A phenylalanine on a helix near the C-terminus is the landmark of this site on a BadM/Rrf2 family transcriptional regulator. The starting design, a 78-residue minibinder with three helices, lies against it and the surrounding, largely hydrophobic surface. Nothing here was measured at the bench: the structures and all effects on binding are computed.

Target sequence: MLFTKASEYALLSLMFIAQKDKPQDVDTISNELNISKSFLAKILQHMAREGILCSYKGANGGFHLAKKPNEINLKDIIEGAEKRPTAVFECSNSRDDCPSEKGEFCKIWSMFNVLQVKVDEFLETITLGDIISQKSLK

Starting binder: GHRGANAKFFLDILARYFDRKGPEALESLRKLRKDFEDFYEEHKDIFKSKEEKEKMEEVKEYIEFLDEAEKRIERRRR

The predicted pose of the binder on its target:
């Protein structure tokens, strides 16, 4: 499913980081959001690999946005959290994720992919900038 | 459970986003829900394996999620 704990934590982390003028380390973000440090570190590192965050080393290190909030869409965030392309179902993006090795079930993959394309297009219209400008989630 | 809590978070995000964008933007959400509904109705009797039936249940869960998002937006507009 698209809306996982990892995706929620990724979005919450980005909302927090976006409000800061300097890089934020994993300990700070973990404490502010009450998220497991090891779980959070994996999410943030992958988002840095994907170009959503910049990772800085050293005593003043941590994570900062690599792009403007309006340049980071919801599809990007979910993919950053999941270490894989967005997927409505496991096989909707890739034949390698198909649960059946038999040709009959692989032939229906294109049907699930139609939904994946529509979801991807929808997610691309919503940006981090749109989300943080909502004033409050309280 | 866990799915319910995560869904509530994202439903709130979507409701606020679409409330700000106005009624024309809401059509993209309605179109997506309709696309999922059409997919479910067209294929619900084709998929035979346990795993394929589980995926169709996920399609149904997405339909319910999108319907709830639409309802939340309508409540905010009143």
């Amino acid at each position: 499913m698209l809306f996982t704990k990892a995706s929620e934590y990724a979005l919450l982390s980005l909302m927090f980081i976006a409000q800061k003028d300097k890089p934020q380390d994993v300990d700070t973000i973990s404490n502010e959001l009450n998220i497991s440090k090891s779980f959070l570190a994996k999410i943030l590192q992958h988002m840095a690999r994907e170009g959503i965050l910049c990772s800085y080393k050293g005593a003043n290190g941590g994570f900062h946005l690599a792009k403007k909030p309006n340049e980071i869409n919801l599809k990007d965030i979910i993919e950053g959290a999941e270490k894989r392309p967005t997927a409505v179902f496991e096989c909707s993006n890739s034949r390698d994720d198909c649960p059946s090795e038999k040709g009959e079930f692989c032939k229906i993959w294109s049907m699930f992919n139609v939904l994946q394309v529509k979801v991807d297009e929808f997610l691309e219209t919503i940006t981090l900038g749109d989300i943080i400008s909502q004033k409050s989630l309280k | 459970g866990h799915r319910g809590a995560n869904a509530k978070f994202f439903l709130d995000i979507l409701a606020r986003y679409f409330d700000r964008k106005g009624p024309e933007a809401l059509e993209s959400l309605r179109k997506l829900r309709k696309d999922f509904e059409d997919f479910y109705e067209e294929h619900k009797d084709i998929f035979k394996s346990k795993e394929e039936k589980e995926k169709m249940e996920e399609v149904k869960e997405y339909i319910e999620f999108l319907d709830e998002a639409e309802k939340r937006i309508e409540r905010r507009r009143r």

All mutations are in the binder, and each variant is compared with the best design so far.

## Phe39Tyr + Val59Gln

Phe39Tyr + Val59Gln is expected to hurt badly. Phe39 lies against target Met111, Phe112 and Leu115, and Val59 against target Phe89. Both mutations bring polar groups to a greasy surface, a plausible cost, but the variant cannot be placed reliably enough to read its contacts.

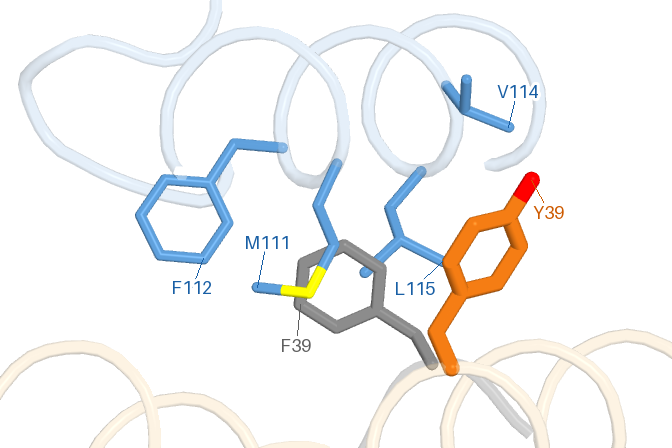
Phe39Tyr beside target Met111, Phe112 and Leu115, with the old side chain gray, the new one orange and target residues blue. Only one of the repeated predictions is pictured each time, with dashes for its possible hydrogen bonds; the discussion ignores those that don't recur across predictions.

## Arg20Lys + Phe65Glu

Arg20Lys + Phe65Glu is expected to hurt. On helix 1, lysine trades arginine's hydrogen bond to target Ser133 for contact with Asp130. On helix 3, glutamate abandons target Phe3, and losing that aromatic partnership may be the costlier change.

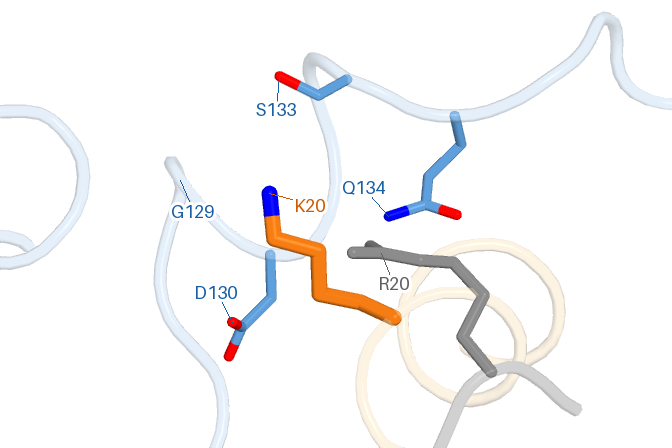
Arg20Lys with target Asp130, Ser133 and Gln134.

## Ser28Tyr + Glu51Leu

Ser28Tyr + Glu51Leu is also expected to hurt. Serine on helix 2 only grazes target Phe122, whereas tyrosine packs against it and hydrogen-bonds to its backbone. Position 51 makes no lasting target contact either way. Binder Tyr62 loses target Leu2, but the contacts leave the decline largely unexplained.

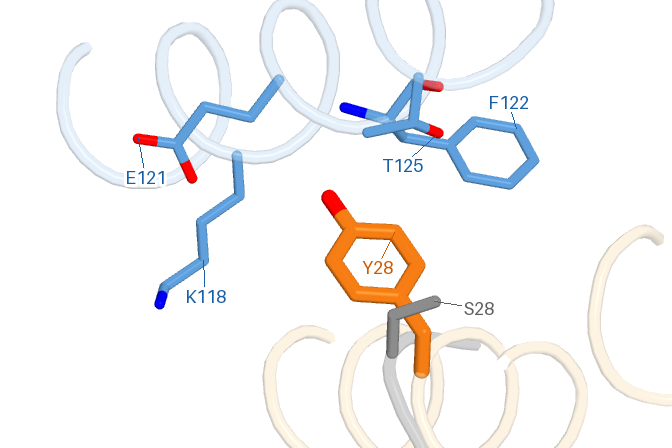
Ser28Tyr with target Lys118, Glu121, Phe122 and Thr125.

## Ser28Arg + Glu57Arg

Ser28Arg + Glu57Arg is expected to help, and both mutations are carried forward. Arginine's long side chain reaches from position 28 across target Phe122 and Thr125, while binder Arg16 gains a hydrogen bond to the backbone of target Ile131. Position 57 stays off the interface, although its charge reversal could contribute.

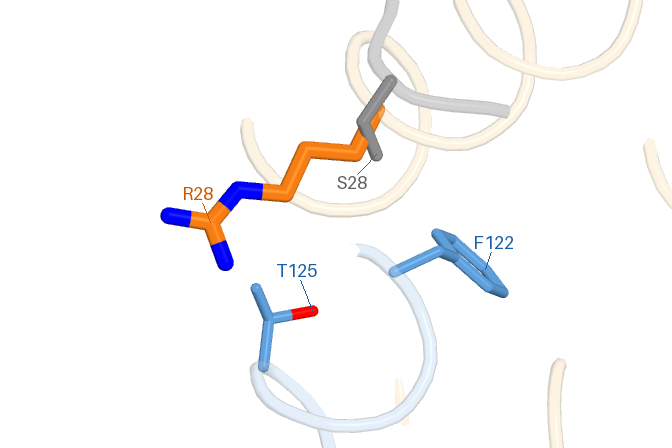
Ser28Arg with target Phe122 and Thr125.

## Asn6Arg + Arg20Leu

Asn6Arg + Arg20Leu is expected to hurt severely. Arg6 replaces a hydrogen bond to target Glu8 with a salt bridge and packs along target Phe3, Thr4 and Lys5. Leu20, however, leaves target Asp130 for Gln134, and binder Arg16 loses its packing on target Ile131. Perhaps these losses outweigh the new ion pair.

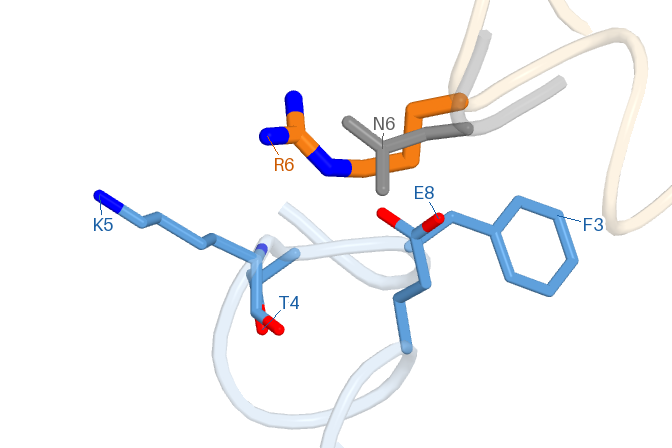
Asn6Arg with target Phe3, Thr4, Lys5 and Glu8.

## Phe9Leu + Phe36Tyr

For Phe9Leu + Phe36Tyr, the expectation is again that it hurts greatly. The smaller Leu9 keeps target Glu8 and Leu12 but loses Leu11. Tyr36 hydrogen-bonds to the backbone of target Leu115 but gives up Val88. Reduced hydrophobic coverage or an awkwardly buried hydroxyl could be responsible.

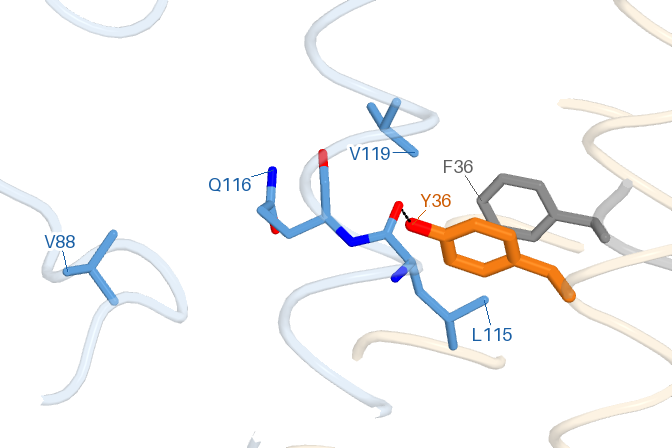
Phe36Tyr with target Val88, Leu115 and Val119.

## His43Tyr + Tyr62Met

His43Tyr + Tyr62Met is expected to make little difference and is not kept. Tyr43 rests on target Met111, which histidine only brushes. Met62 retains target Val88 but surrenders the backbone hydrogen bonds and the packing on Leu2 and Phe3. Gain and loss may cancel.

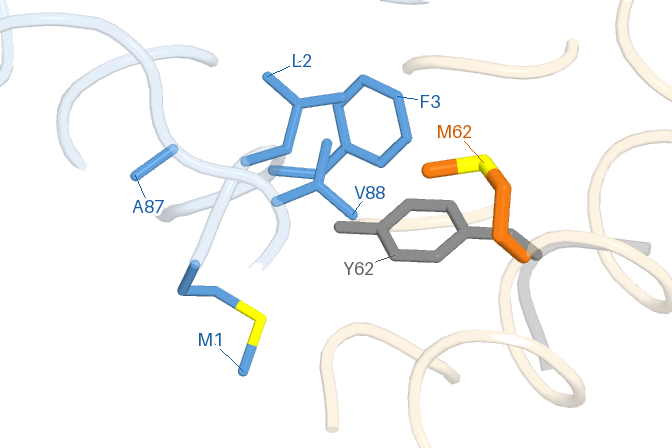
Tyr62Met with target Leu2, Phe3 and Val88.

## Ala15Leu + Lys55Met

Ala15Leu + Lys55Met is expected to help, and this variant becomes the best design so far. On helix 3, Met55 keeps lysine's contacts with target Phe89 and Phe112 and adds Cys91. An uncharged, flexible chain plausibly suits this nonpolar patch. Position 15 has no stable target contact, though an indirect benefit remains possible.

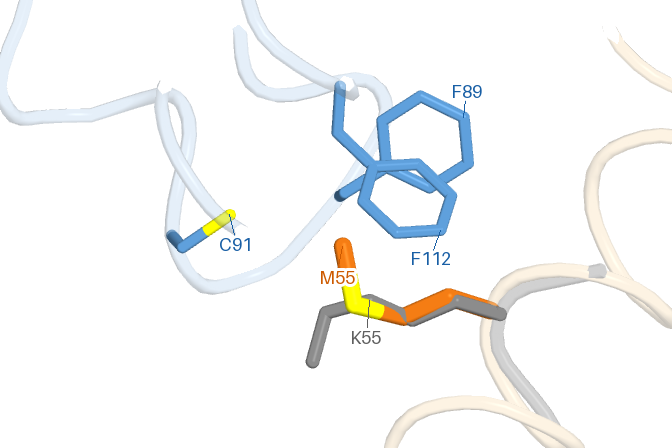
Lys55Met with target Phe89, Cys91 and Phe112.

## Lys21Arg + Ser49Glu

Lys21Arg + Ser49Glu is expected neither to help nor to hurt, and is set aside. Arginine preserves lysine's salt bridge to target Asp130 and adds some packing there, so either cation seems adequate. Position 49, in a loop, remains clear of the target.

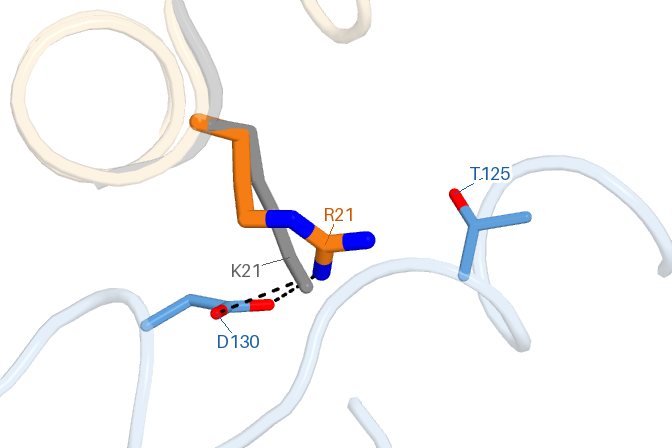
Lys21Arg with target Thr125 and Asp130.

## Phe10Leu + Arg16Val

Phe10Leu + Arg16Val is expected to hurt substantially. Phe10 spans target Phe3, Ser7, Glu8 and Leu11, of which leucine reaches only Phe3. Val16 still touches target Ile131 but loses Met15 and the backbone hydrogen bond. Both shortenings thin the contact made by helix 1, and either could account for the result.

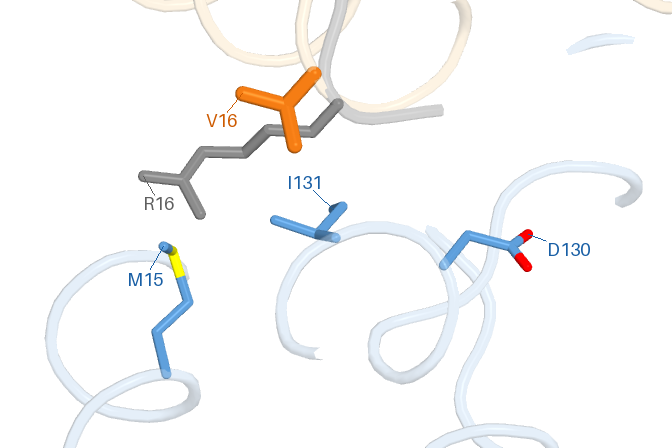
Arg16Val with target Met15, Asp130 and Ile131.

## Lys21Arg + Met56Ala

Lys21Arg + Met56Ala is expected to hurt a great deal. Arg21 again holds the salt bridge to target Asp130, but alanine cannot reach target Phe112 as Met56 does. Since Lys21Arg was tolerated earlier, removing the methionine is the likelier cause.

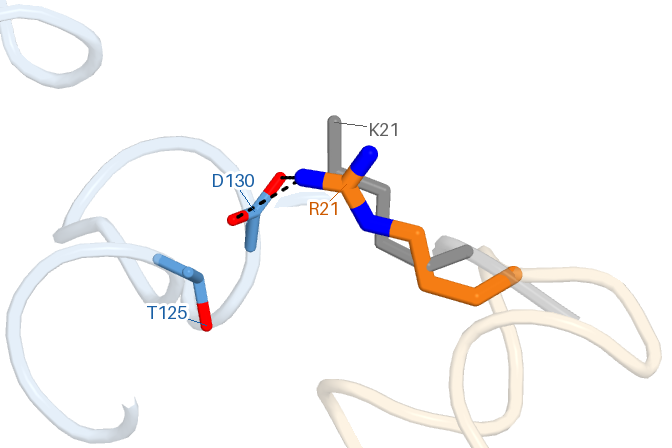
Lys21Arg with target Thr125 and Asp130.

## Tyr17Gln + Leu29Phe

Tyr17Gln + Leu29Phe is expected to hurt sharply. Tyr17 touches target Phe122, Ile126 and Asp130 and hydrogen-bonds to Thr125, while glutamine retains only Ile126. Phe29 meets target Phe122 as leucine does, but its bulk may crowd the site. This pair cannot separate the two effects.

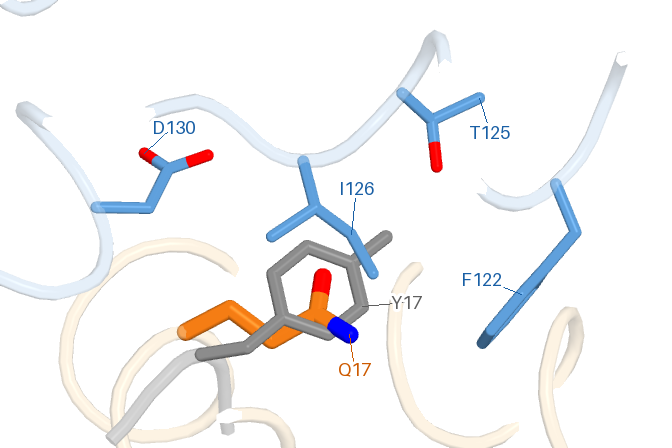
Tyr17Gln with target Phe122, Thr125, Ile126 and Asp130.

## Ile46Thr + Tyr62Phe

Little change is expected from Ile46Thr + Tyr62Phe, which is not adopted. Position 46 has no persistent target contact. Phe62 keeps target Leu2 and Phe3 and exchanges Val88 for Val119, suggesting that the tyrosine hydroxyl is dispensable here.

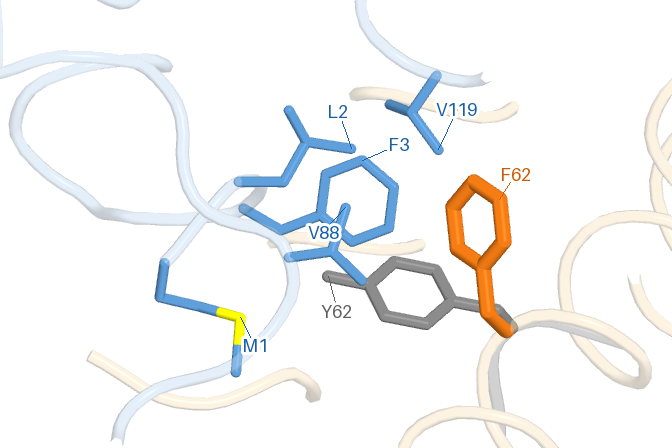
Tyr62Phe with target Leu2, Phe3, Val88 and Val119.

## Ile13Val + Arg20Lys

Ile13Val + Arg20Lys is expected to be roughly neutral and is not retained. Val13 keeps target Ile131 and swaps Met15 for Leu11, while Lys20 touches target Asp130 as arginine does. This tolerance points toward Phe65Glu as the earlier liability, although the background has since changed.

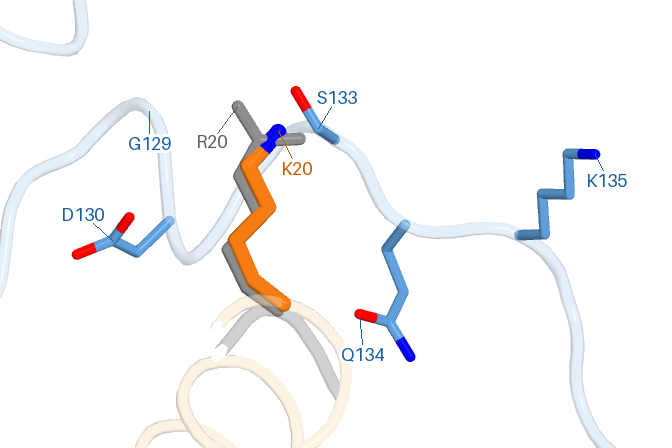
Arg20Lys with target Asp130, Ser133 and Gln134.

## Leu32Met + Tyr62Phe

Leu32Met + Tyr62Phe is expected to hurt. Met32 keeps target Val119 and Phe122 but loses Lys118, and Phe62 now contacts only target Phe3 and Val119. Because Tyr62Phe was tolerated before, suspicion falls on position 32, where branched leucine may fit more snugly.

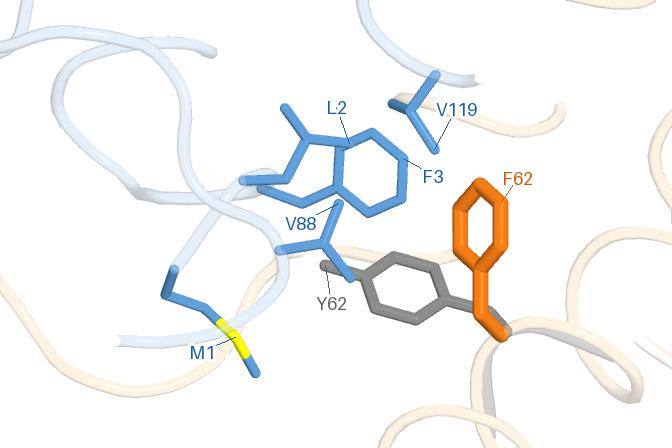
Tyr62Phe with target Leu2, Phe3, Val88 and Val119.

## Tyr17Ser + Glu52Leu

Tyr17Ser + Glu52Leu is expected to leave binding about the same and is not kept. Ser17 touches target Asp130 and Ile131 but loses Phe122, Thr125 and Ile126. Binder Phe18 and Lys21 pick up target Phe122 and Thr125, respectively. Leu52 lies on target Ile108, as glutamate does, and may compensate with a better hydrophobic match. Tyr17 thus appears replaceable, casting more suspicion on Leu29Phe in the earlier pair.

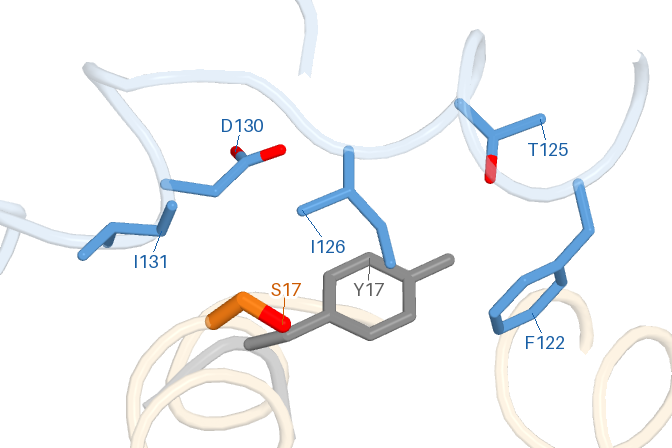
Tyr17Ser with target Phe122, Thr125, Ile126, Asp130 and Ile131.

## The design and its site

The best design overall carries Ala15Leu + Ser28Arg + Lys55Met + Glu57Arg. It is predicted to bind far better than the starting design, with a confidently modelled interface.

Final binder: GHRGANAKFFLDILLRYFDRKGPEALERLRKLRKDFEDFYEEHKDIFKSKEEKEMMREVKEYIEFLDEAEKRIERRRR

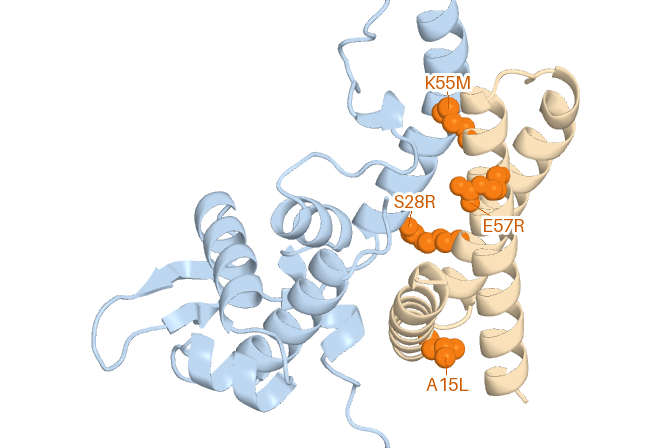
The final complex, with the target pale blue, the binder pale orange and side chains that differ from the start as orange spheres.

The predictions favor broad hydrophobic coverage, although paired mutations make each assignment an inference. On helix 1, binder Phe9 and Phe10 cover the target's N-terminal stretch from Phe3 to Leu12. On helix 2, Leu29 and Leu32 meet target Phe122, while Phe36 and Phe39 cover target Met111, Phe112, Leu115 and Val119. On helix 3, Met55, Met56 and Val59 supply nonpolar chains around target Phe89 and Phe112, and Phe65 gives target Phe3 an aromatic partner.

At the rim, the predictions favor long, positively charged side chains: arginine at binder position 28 over target Phe122 and Thr125, arginine at 16 reaching target Ile131, and lysine or arginine at 20 and 21 beside target Asp130. Binder positions 13, 17 and 62 allow some latitude. The changes to avoid are shortening the side chains at 9, 10, 16 or 56, enlarging Leu29, and introducing polar groups at 36, 39, 59 or 65, since a new hydrogen bond alone does not ensure better predicted binding.